Mutational analysis of a nanobody designed against dynein axonemal light chain 1

The target is dynein axonemal light chain 1 from Pancrustacea, a component of the motor that drives cilia and flagella. The sequence used may represent only one domain.

Target sequence: MARSTSIKEALKRWQEEHDGRDPVEAADIQLQFRWPPIEKMDGTLGTLVNCQKLSLSSNMIEKIAGLNGMKNLRILALGRNYIKSLSGIEVVGETLEELWISYNLIDKLKGVESLR

Starting nanobody (VHH) sequence: EVQLVESGGGVVQPGGSLRLSCAASGSTIRDALMAWYRQAPGKQRELVALILSDGSTDSADSVKGRFTISRVNAKDTVYLQMNSLRPEDTALYYCYMMKYGGGIIRFYWGQGTLVTVSS

Folding the sequences together gives this model.
Amino acid sequence: MARSTSIKEALKRWQEEHDGRDPVEAADIQLQFRWPPIEKMDGTLGTLVNCQKLSLSSNMIEKIAGLNGMKNLRILALGRNYIKSLSGIEVVGETLEELWISYNLIDKLKGVESLR
Amino acid sequence: EVQLVESGGGVVQPGGSLRLSCAASGSTIRDALMAWYRQAPGKQRELVALILSDGSTDSADSVKGRFTISRVNAKDTVYLQMNSLRPEDTALYYCYMMKYGGGIIRFYWGQGTLVTVSS
Repeated sequence: MARSTSIKEALKRWQEEHDGRDPVEAADIQLQFRWPPIEKMDGTLGTLVNCQKLSLSSNMIEKIAGLNGMKNLRILALGRNYIKSLSGIEVVGETLEELWISYNLIDKLKGVESLR
Repeated sequence: EVQLVESGGGVVQPGGSLRLSCAASGSTIRDALMAWYRQAPGKQRELVALILSDGSTDSADSVKGRFTISRVNAKDTVYLQMNSLRPEDTALYYCYMMKYGGGIIRFYWGQGTLVTVSS
């Protein structure tokens, strides 16, 4: 059994659940509560050029990464993960309007440093 | 609806000064991170200066000693004092606010005010 679900596998399952729909064309992609949990955000996310809303809530993600290429992202939901820092968010800073970050490890000033 | 409205841009000679203002409406700024970004033609938007809710500041190396960010929470306004302006400071300057509440970080951008430094 795999110990975690990769972004590629999660998108493959998403496609199967959506009648073969291409994730690259989707504006809203929900990948919360995957089993096994997603542990890493990787560059596969950057292929989602039309995605405006992405949920990865309720997984086991520790680091924000892989967002380069998501040129339309407005809402990113990362609630209930293990994220310690906002580092990695800056690549979507021109389009991002909301970051849902409840129940993570970020209530410290580490998040502000990613704006530099 | 939250809005950030910049003002104070214009045309100025090298070595001159300008003061940019950013007024927030629909939100207070007291608990928010405020910043100025700029974007020159053909370039990526870059951070110029930021000011935290506690008043502490930081700025890009390229503007240190010349630009000063400040805030007046009672007016919900942030300022950028720009001194010793150079042609490379020519850009569209954007006000930015980052505000946390209820588990959500919200990001707001102004429309921009143009600063042109030329002789």

Residues are numbered sequentially along each chain, without an antibody numbering scheme. All structures and changes in binding described here are computational predictions, and none has been measured.

The site comprises a target strand, Glu98 to Trp100, helical residues at Gly93, Glu94 and Val112 to Leu115, and neighbouring loops. In the starting design, the nanobody's CDR3 runs alongside the strand, with Gly103, Ile105 and Phe107 making backbone hydrogen bonds to it and its flanking residues. Nanobody Leu33, Tyr96 and Met98 gather around target Leu115, while Asp58 and Arg106 form salt bridges with target Arg116 and Glu98, respectively. Each candidate is made from, and compared with, the best design so far, called the parent. Mutations always refer to the nanobody.

1. With Tyr96His, Gly102Ala and Ile105Val in CDR3, the candidate ranks much lower than the starting design. In the parent, Tyr96 rests against target Leu115, Ile105 against target Leu86, Leu99 and Ile101, and Gly102 has no stable contact. The candidate cannot be placed reliably on the target. Reduced hydrophobic contact or a less flexible loop could be responsible, but the three mutations cannot be separated.

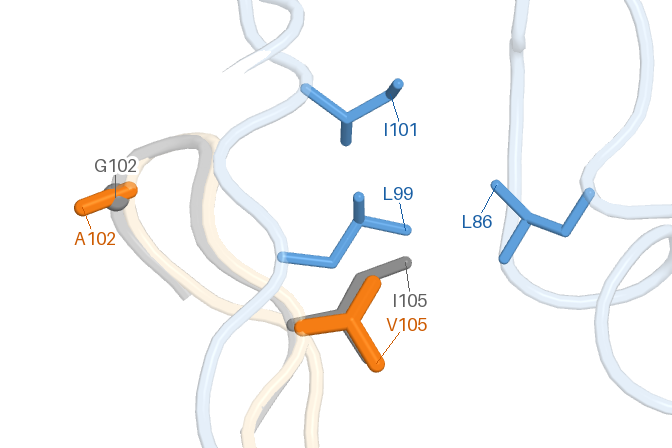
Ile105Val and Gly102Ala near target Leu86, Leu99 and Ile101, with old side chains in gray, new ones in orange and target residues in blue. In every panel, a dashed line is a polar contact in that particular model; a bond that most other predictions lack is treated as absent in the text.

2. Tyr96Trp and Ile105Phe together lower the predicted affinity. Trp96 still meets target Leu115, and Phe105 keeps the isoleucine's hydrophobic partners and its backbone bond to target Leu99. Nearby, nanobody Ile104 loses contact with target Glu98, which suggests that the extra bulk may shift the loop.

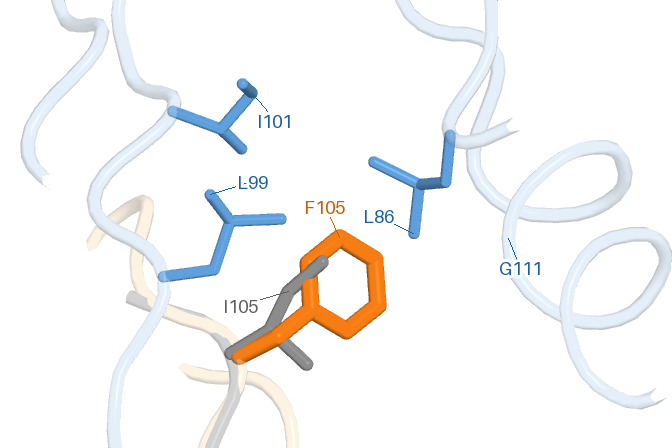
Ile105Phe with target Leu86, Leu99, Ile101 and Gly111.

3. The combination of Tyr96Phe, Ile104Gly and Phe107Tyr ranks far below the parent, and its position on the target is uncertain. Glycine removes the side chain that lay across target Glu98 and Trp100, while Tyr107 adds a hydroxyl to a ring that sat among target Leu96, Glu97 and Leu99. Either could be costly, as could the altered ring beside target Leu115.

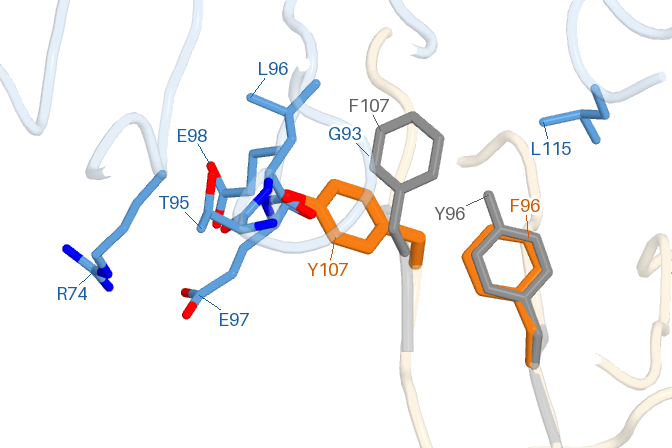
Phe107Tyr and Tyr96Phe laid onto the parent's pose, near target Leu96, Glu97, Glu98 and Leu115.

4. When Tyr96Phe is paired with Phe107Leu, predicted affinity is lower. Phe96 no longer holds steadily against target Leu115. Leu107 retains the backbone bond to target Glu97, but its packing shrinks to Leu96 alone. Both positions thus cover less of the target, and either may contribute to the decline.

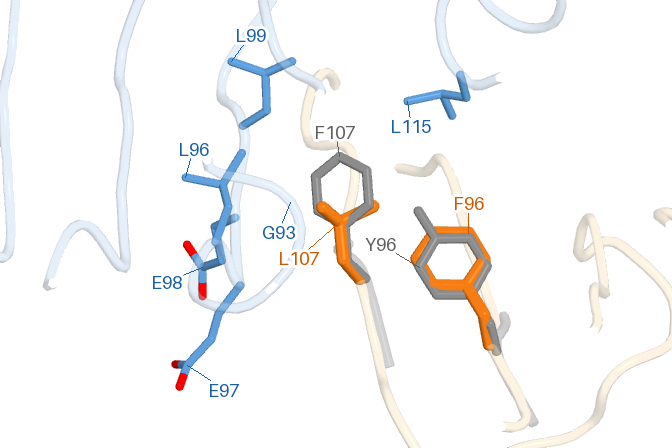
Phe107Leu and Tyr96Phe with target Leu96, Glu97, Leu99 and Leu115.

5. Leu33Asn in CDR1 and Met98Arg in CDR3 give a candidate that ranks higher and becomes the parent. Both original residues lay against target Leu115. Asn33 now hydrogen bonds to the backbone of target Lys110 and Gly111, Arg98 only grazes Leu86, Gly111, Glu113 and Ser114, and nanobody Leu50 takes up contact with Leu115. Polar side chains may suit the exposed backbone here, although neither mutation can be credited alone.

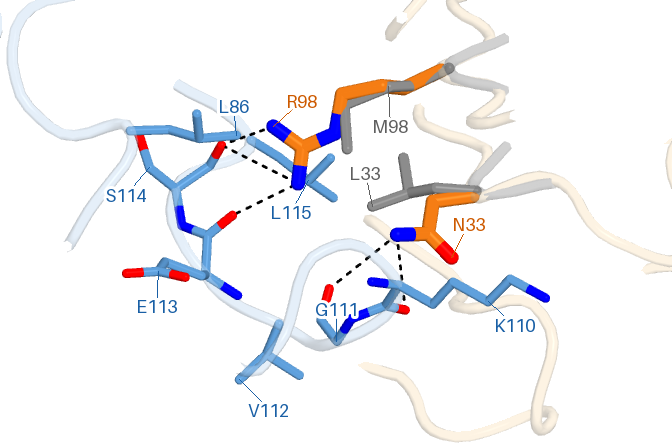
Met98Arg and Leu33Asn with target Leu86 and Lys110 through Leu115.

6. Ile105Arg alone makes the predicted affinity much lower. Isoleucine sat among target Leu86, Leu99 and Ile101 while its backbone bonded to Leu99, whereas the arginine variant has no dependable binding geometry. The likely cause is the cost of bringing a long, charged side chain into a hydrophobic patch.

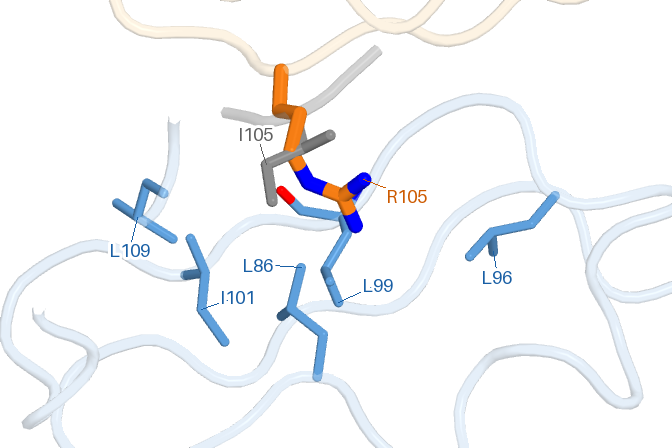
Ile105Arg laid onto the parent's pose, near target Leu86, Leu99 and Ile101.

7. The CDR3 mutation Tyr100Ile ranks lower. Both side chains touch target Leu109, and the candidate even gains contacts from nanobody Asn33 and Leu52 to target Leu115, along with a salt bridge from Asp58 to target Arg116. The contacts do not explain the decline, though a broad ring may cover Leu109 better.

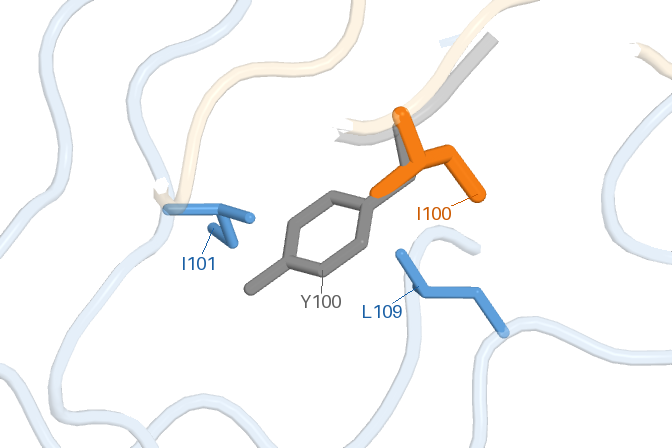
Tyr100Ile with target Ile101 and Leu109.

8. Phe107Met leaves the predicted affinity essentially unchanged, and the parent is retained. Methionine keeps the backbone bond to target Glu97 and the packing against Leu96 and Glu97, but gives up the ring's contacts with Glu98 and Leu99. A flexible hydrophobic side chain appears sufficient here.

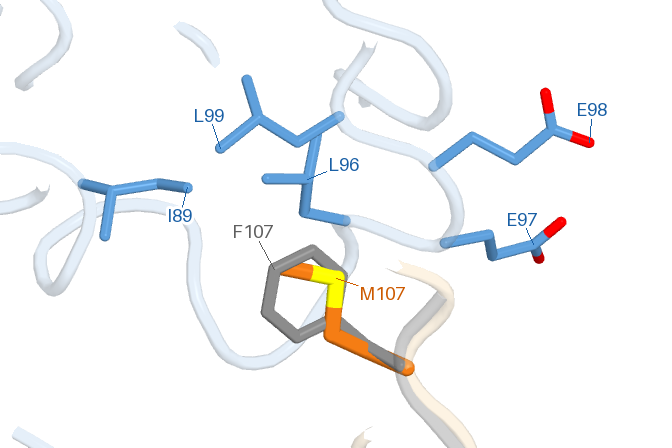
Phe107Met with target Leu96, Glu97, Glu98 and Leu99.

9. With Tyr100Arg, the candidate ranks below the parent. The tyrosine's contact with target Leu109 is lost, and arginine only brushes target Ile101 and Ile106. The salt bridge from nanobody Asp58 to target Arg116 appears again without rescuing the design. Taken with the isoleucine result, this suggests that the tyrosine ring suits this hydrophobic surface better than either replacement.

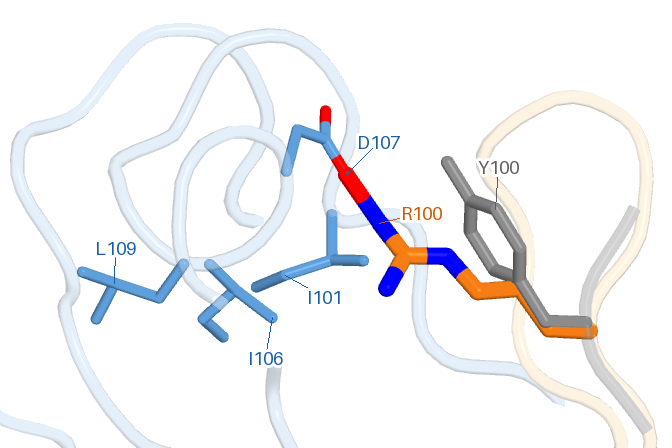
Tyr100Arg with target Ile101, Ile106 and Leu109.

10. Predicted affinity is higher with Leu50Ala and Leu52Gly in CDR2 and Arg106Tyr in CDR3, and all three are carried forward. Position 50 exchanges target Leu115 for Val112, while Gly52 only skims the Gly111 and Val112 that leucine pressed against. Tyr106 stays against target Glu98 without the arginine's salt bridge. Nanobody Asn33 gains hydrogen bonds to target Ser114 and the Leu109 backbone, and contact with Leu115. Smaller CDR2 side chains may let the target settle closer, but their contribution is not isolated from the tyrosine's.

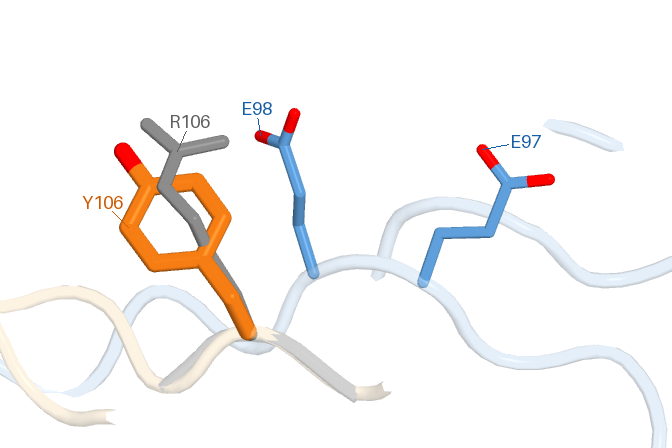
Arg106Tyr with target Glu97 and Glu98.

11. Ser56Leu and Asp58Ser in CDR2, together with Ile104Val, rank lower than the new parent. Ser56 had hydrogen bonded to the backbone of target Val112 and Asp58 had paired with target Arg116, but neither replacement keeps a stable contact. Val104 still lies against target Glu98 and Trp100. Nanobody Ala50 gains target Leu115, while Asn33 loses its bond to target Leu109. The lost polar contacts are a plausible cause, although no single one is implicated.

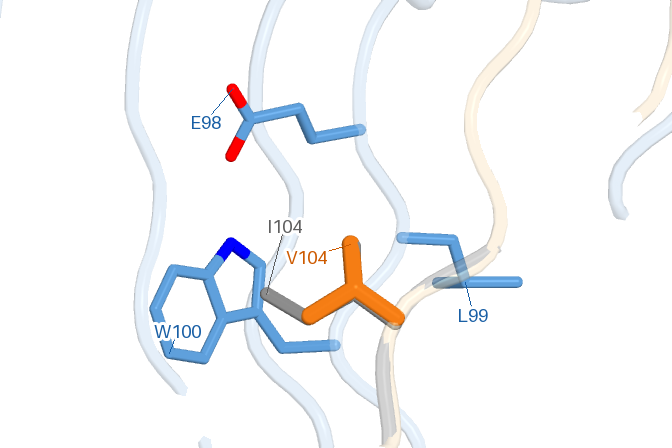
Ile104Val with target Glu98, Leu99 and Trp100.

12. For Asp54Ser with Arg98Phe, predicted affinity is much lower. In the parent, Arg98 hydrogen bonds to the backbone of target Ser114 and touches Leu115. Phenylalanine lies against both but cannot donate that bond. In CDR2, Ser54 loses the aspartate's backbone bond to target Lys110, and Ser56 lets go of target Val112. Hydrophobic contact seems a poor substitute for this network of hydrogen bonds.

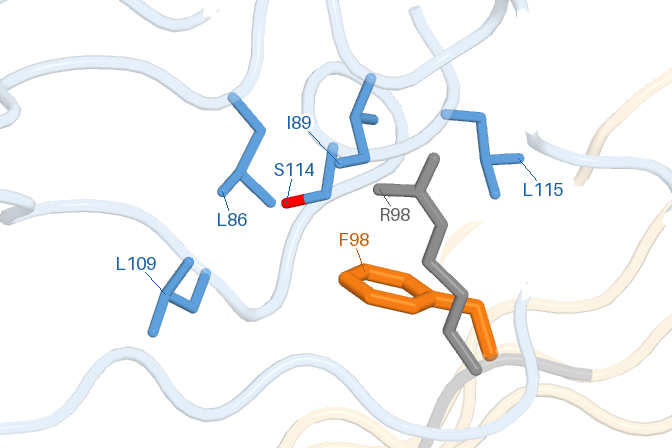
Arg98Phe with target Leu86, Leu109, Ser114 and Leu115.

13. A candidate carrying Ser53Tyr, Arg98Lys and Tyr100Gln ranks lower. Lys98 preserves the arginine's contacts, and Gln100 still touches target Leu109. In CDR2, Tyr53 trades the serine's bonds to the target Lys110 backbone for a bond to that of Leu109, which nanobody Asn33 loses. Gains from Ala50 to target Leu115 and from Gly103 to target Ser102 do not compensate. Losing the serine or the ring at position 100 could account for the result.

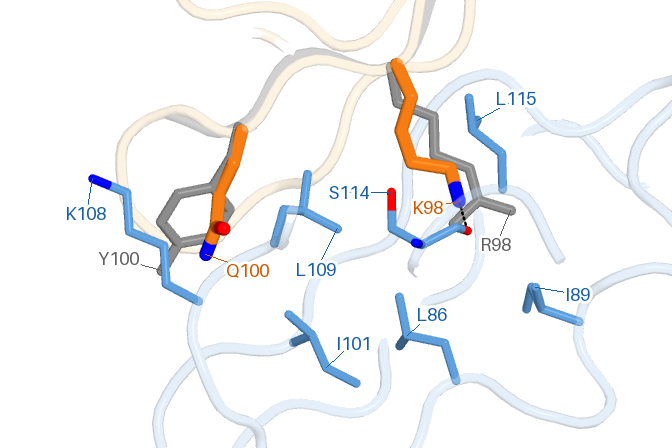
Arg98Lys and Tyr100Gln with target Ile101, Leu109, Ser114 and Leu115.

14. Gly52Phe, Ser53Asn and Tyr106Val lower the predicted affinity sharply. Phe52 meets target Arg116, away from the Lys110 to Val112 stretch beside the glycine. Asn53 loses the bonds to target Lys110, and Val106 has only slight contact with target Glu98, where tyrosine lay firmly. Nanobody Asn33 also parts from target Leu109, Ser114 and Leu115, consistent with a bulky CDR2 holding this segment away.

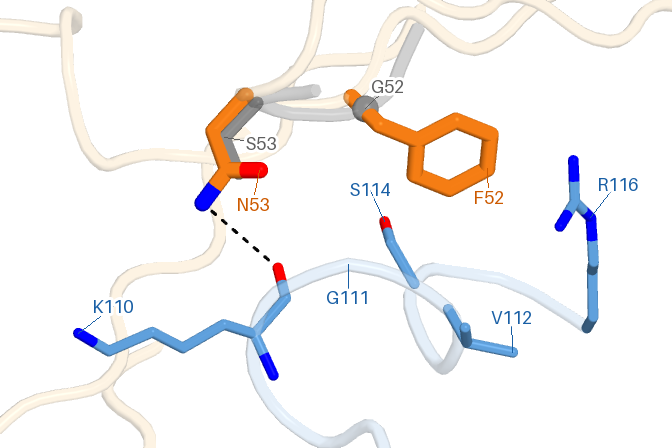
Gly52Phe and Ser53Asn with target Lys110, Gly111, Val112 and Arg116.

15. With Asn33Asp, Met34Val and Ile105His, the design ranks much lower, and no reliable complex emerges. Aspartate lacks the amide donor with which Asn33 could bond to the target Leu109 backbone, and histidine brings a polar ring to target Leu86, Leu99 and Ile101. Met34, in CDR1, had only marginal contact with target Leu115. The result fits the earlier changes at position 105 without isolating that position.

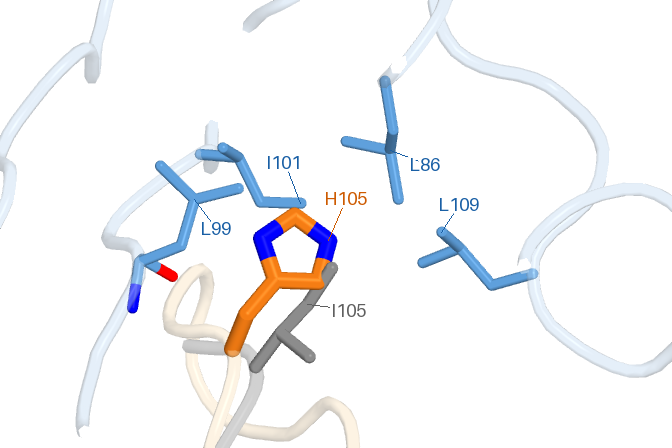
Ile105His laid onto the parent's pose, near target Leu86, Leu99 and Ile101.

16. Predicted affinity is far lower for Ser56Tyr, Gly103Leu and Phe107Arg, and the binding geometry is unresolved. The mutations replace the serine bonded to target Val112, enlarge the glycine whose backbone pairs with target Ile101 and Ser102, and put a charge beside target Leu96 and Leu99. Crowding and a buried charge are both possible explanations.

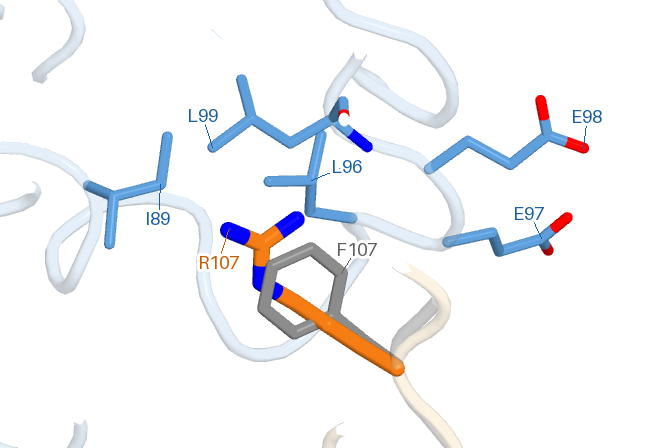
Phe107Arg laid onto the parent's pose, near target Leu96, Glu97, Glu98 and Leu99.

17. Asn33Leu, which restores the starting residue, ranks higher and is carried forward. Leucine gives up the asparagine's hydrogen bonds to target Leu109 and Ser114 and its contact with Lys110, keeping only Leu115. Nanobody Leu47, in the framework, also meets Leu115, while Arg98 withdraws from it. In this background, hydrophobic enclosure of Leu115 appears to be worth more than the polar bonds. The gain in candidate 5 may therefore have owed more to Met98Arg, although the surroundings have since changed.

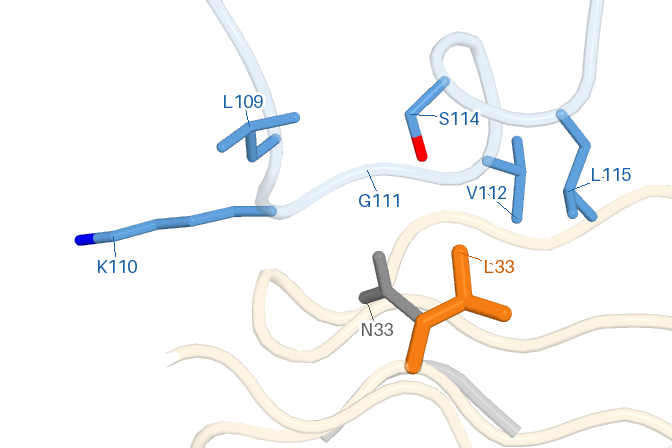
Asn33Leu with target Leu109, Lys110, Ser114 and Leu115.

18. Asp58Ala ranks about level with the parent and is not adopted. Alanine keeps the contact with target Val112 but loses the salt bridge to Arg116. The bridge evidently adds little to predicted affinity, perhaps because water competes for both charges, so its loss is unlikely to explain candidate 11 by itself.

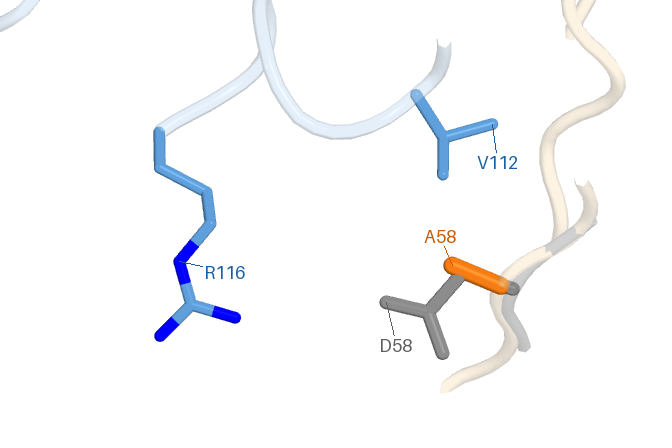
Asp58Ala with target Val112 and Arg116.

The best design overall is candidate 17, which ranks far higher than the starting nanobody and has a confidently predicted interface. Its net mutations are Leu50Ala, Leu52Gly, Met98Arg and Arg106Tyr.

Final nanobody sequence: EVQLVESGGGVVQPGGSLRLSCAASGSTIRDALMAWYRQAPGKQRELVAAIGSDGSTDSADSVKGRFTISRVNAKDTVYLQMNSLRPEDTALYYCYMRKYGGGIIYFYWGQGTLVTVSS

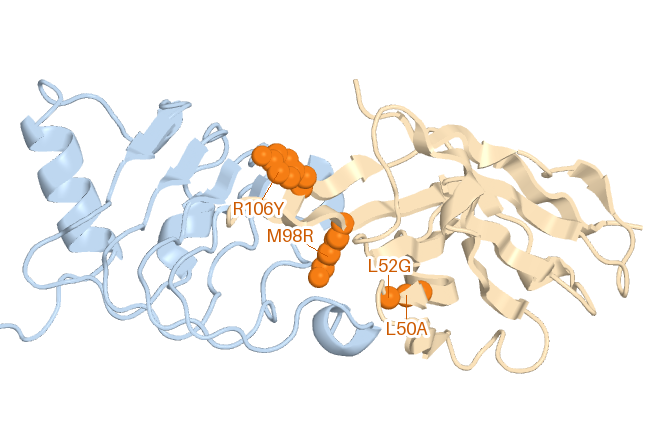
The final complex, with the target in pale blue, the nanobody in pale orange and side chains that differ from the start as orange spheres.

Against this target, the predictions favor a CDR3 that pairs with the backbone from target Glu97 to Ser102 and covers the adjoining hydrophobic surface. Nanobody position 105 is best served by isoleucine, facing target Leu86, Leu99 and Ile101. Position 107 accepts phenylalanine or methionine beside target Leu96, and position 100 prefers tyrosine against target Leu109. Gly103, Ile104 and Tyr106 complete this face, although none is tested alone.

Along target Lys110 to Leu115, the predictions favor leucine at nanobody position 33 to cover Leu115. Evidence from combined mutations also supports small residues at 50 and 52, retention of Ser53, Asp54 and Ser56 along the target backbone, and a hydrogen-bond donor such as arginine at 98 to reach target Ser114. The changes to avoid are arginine at 105, loss of the ring at 100 and, less certainly, bulk at 52, 53, 56 or 103, charge at 107 and replacement of Tyr96. Salt bridges appear secondary, since the one to target Arg116 can be removed with little predicted effect and the one to target Glu98 is absent from the best design.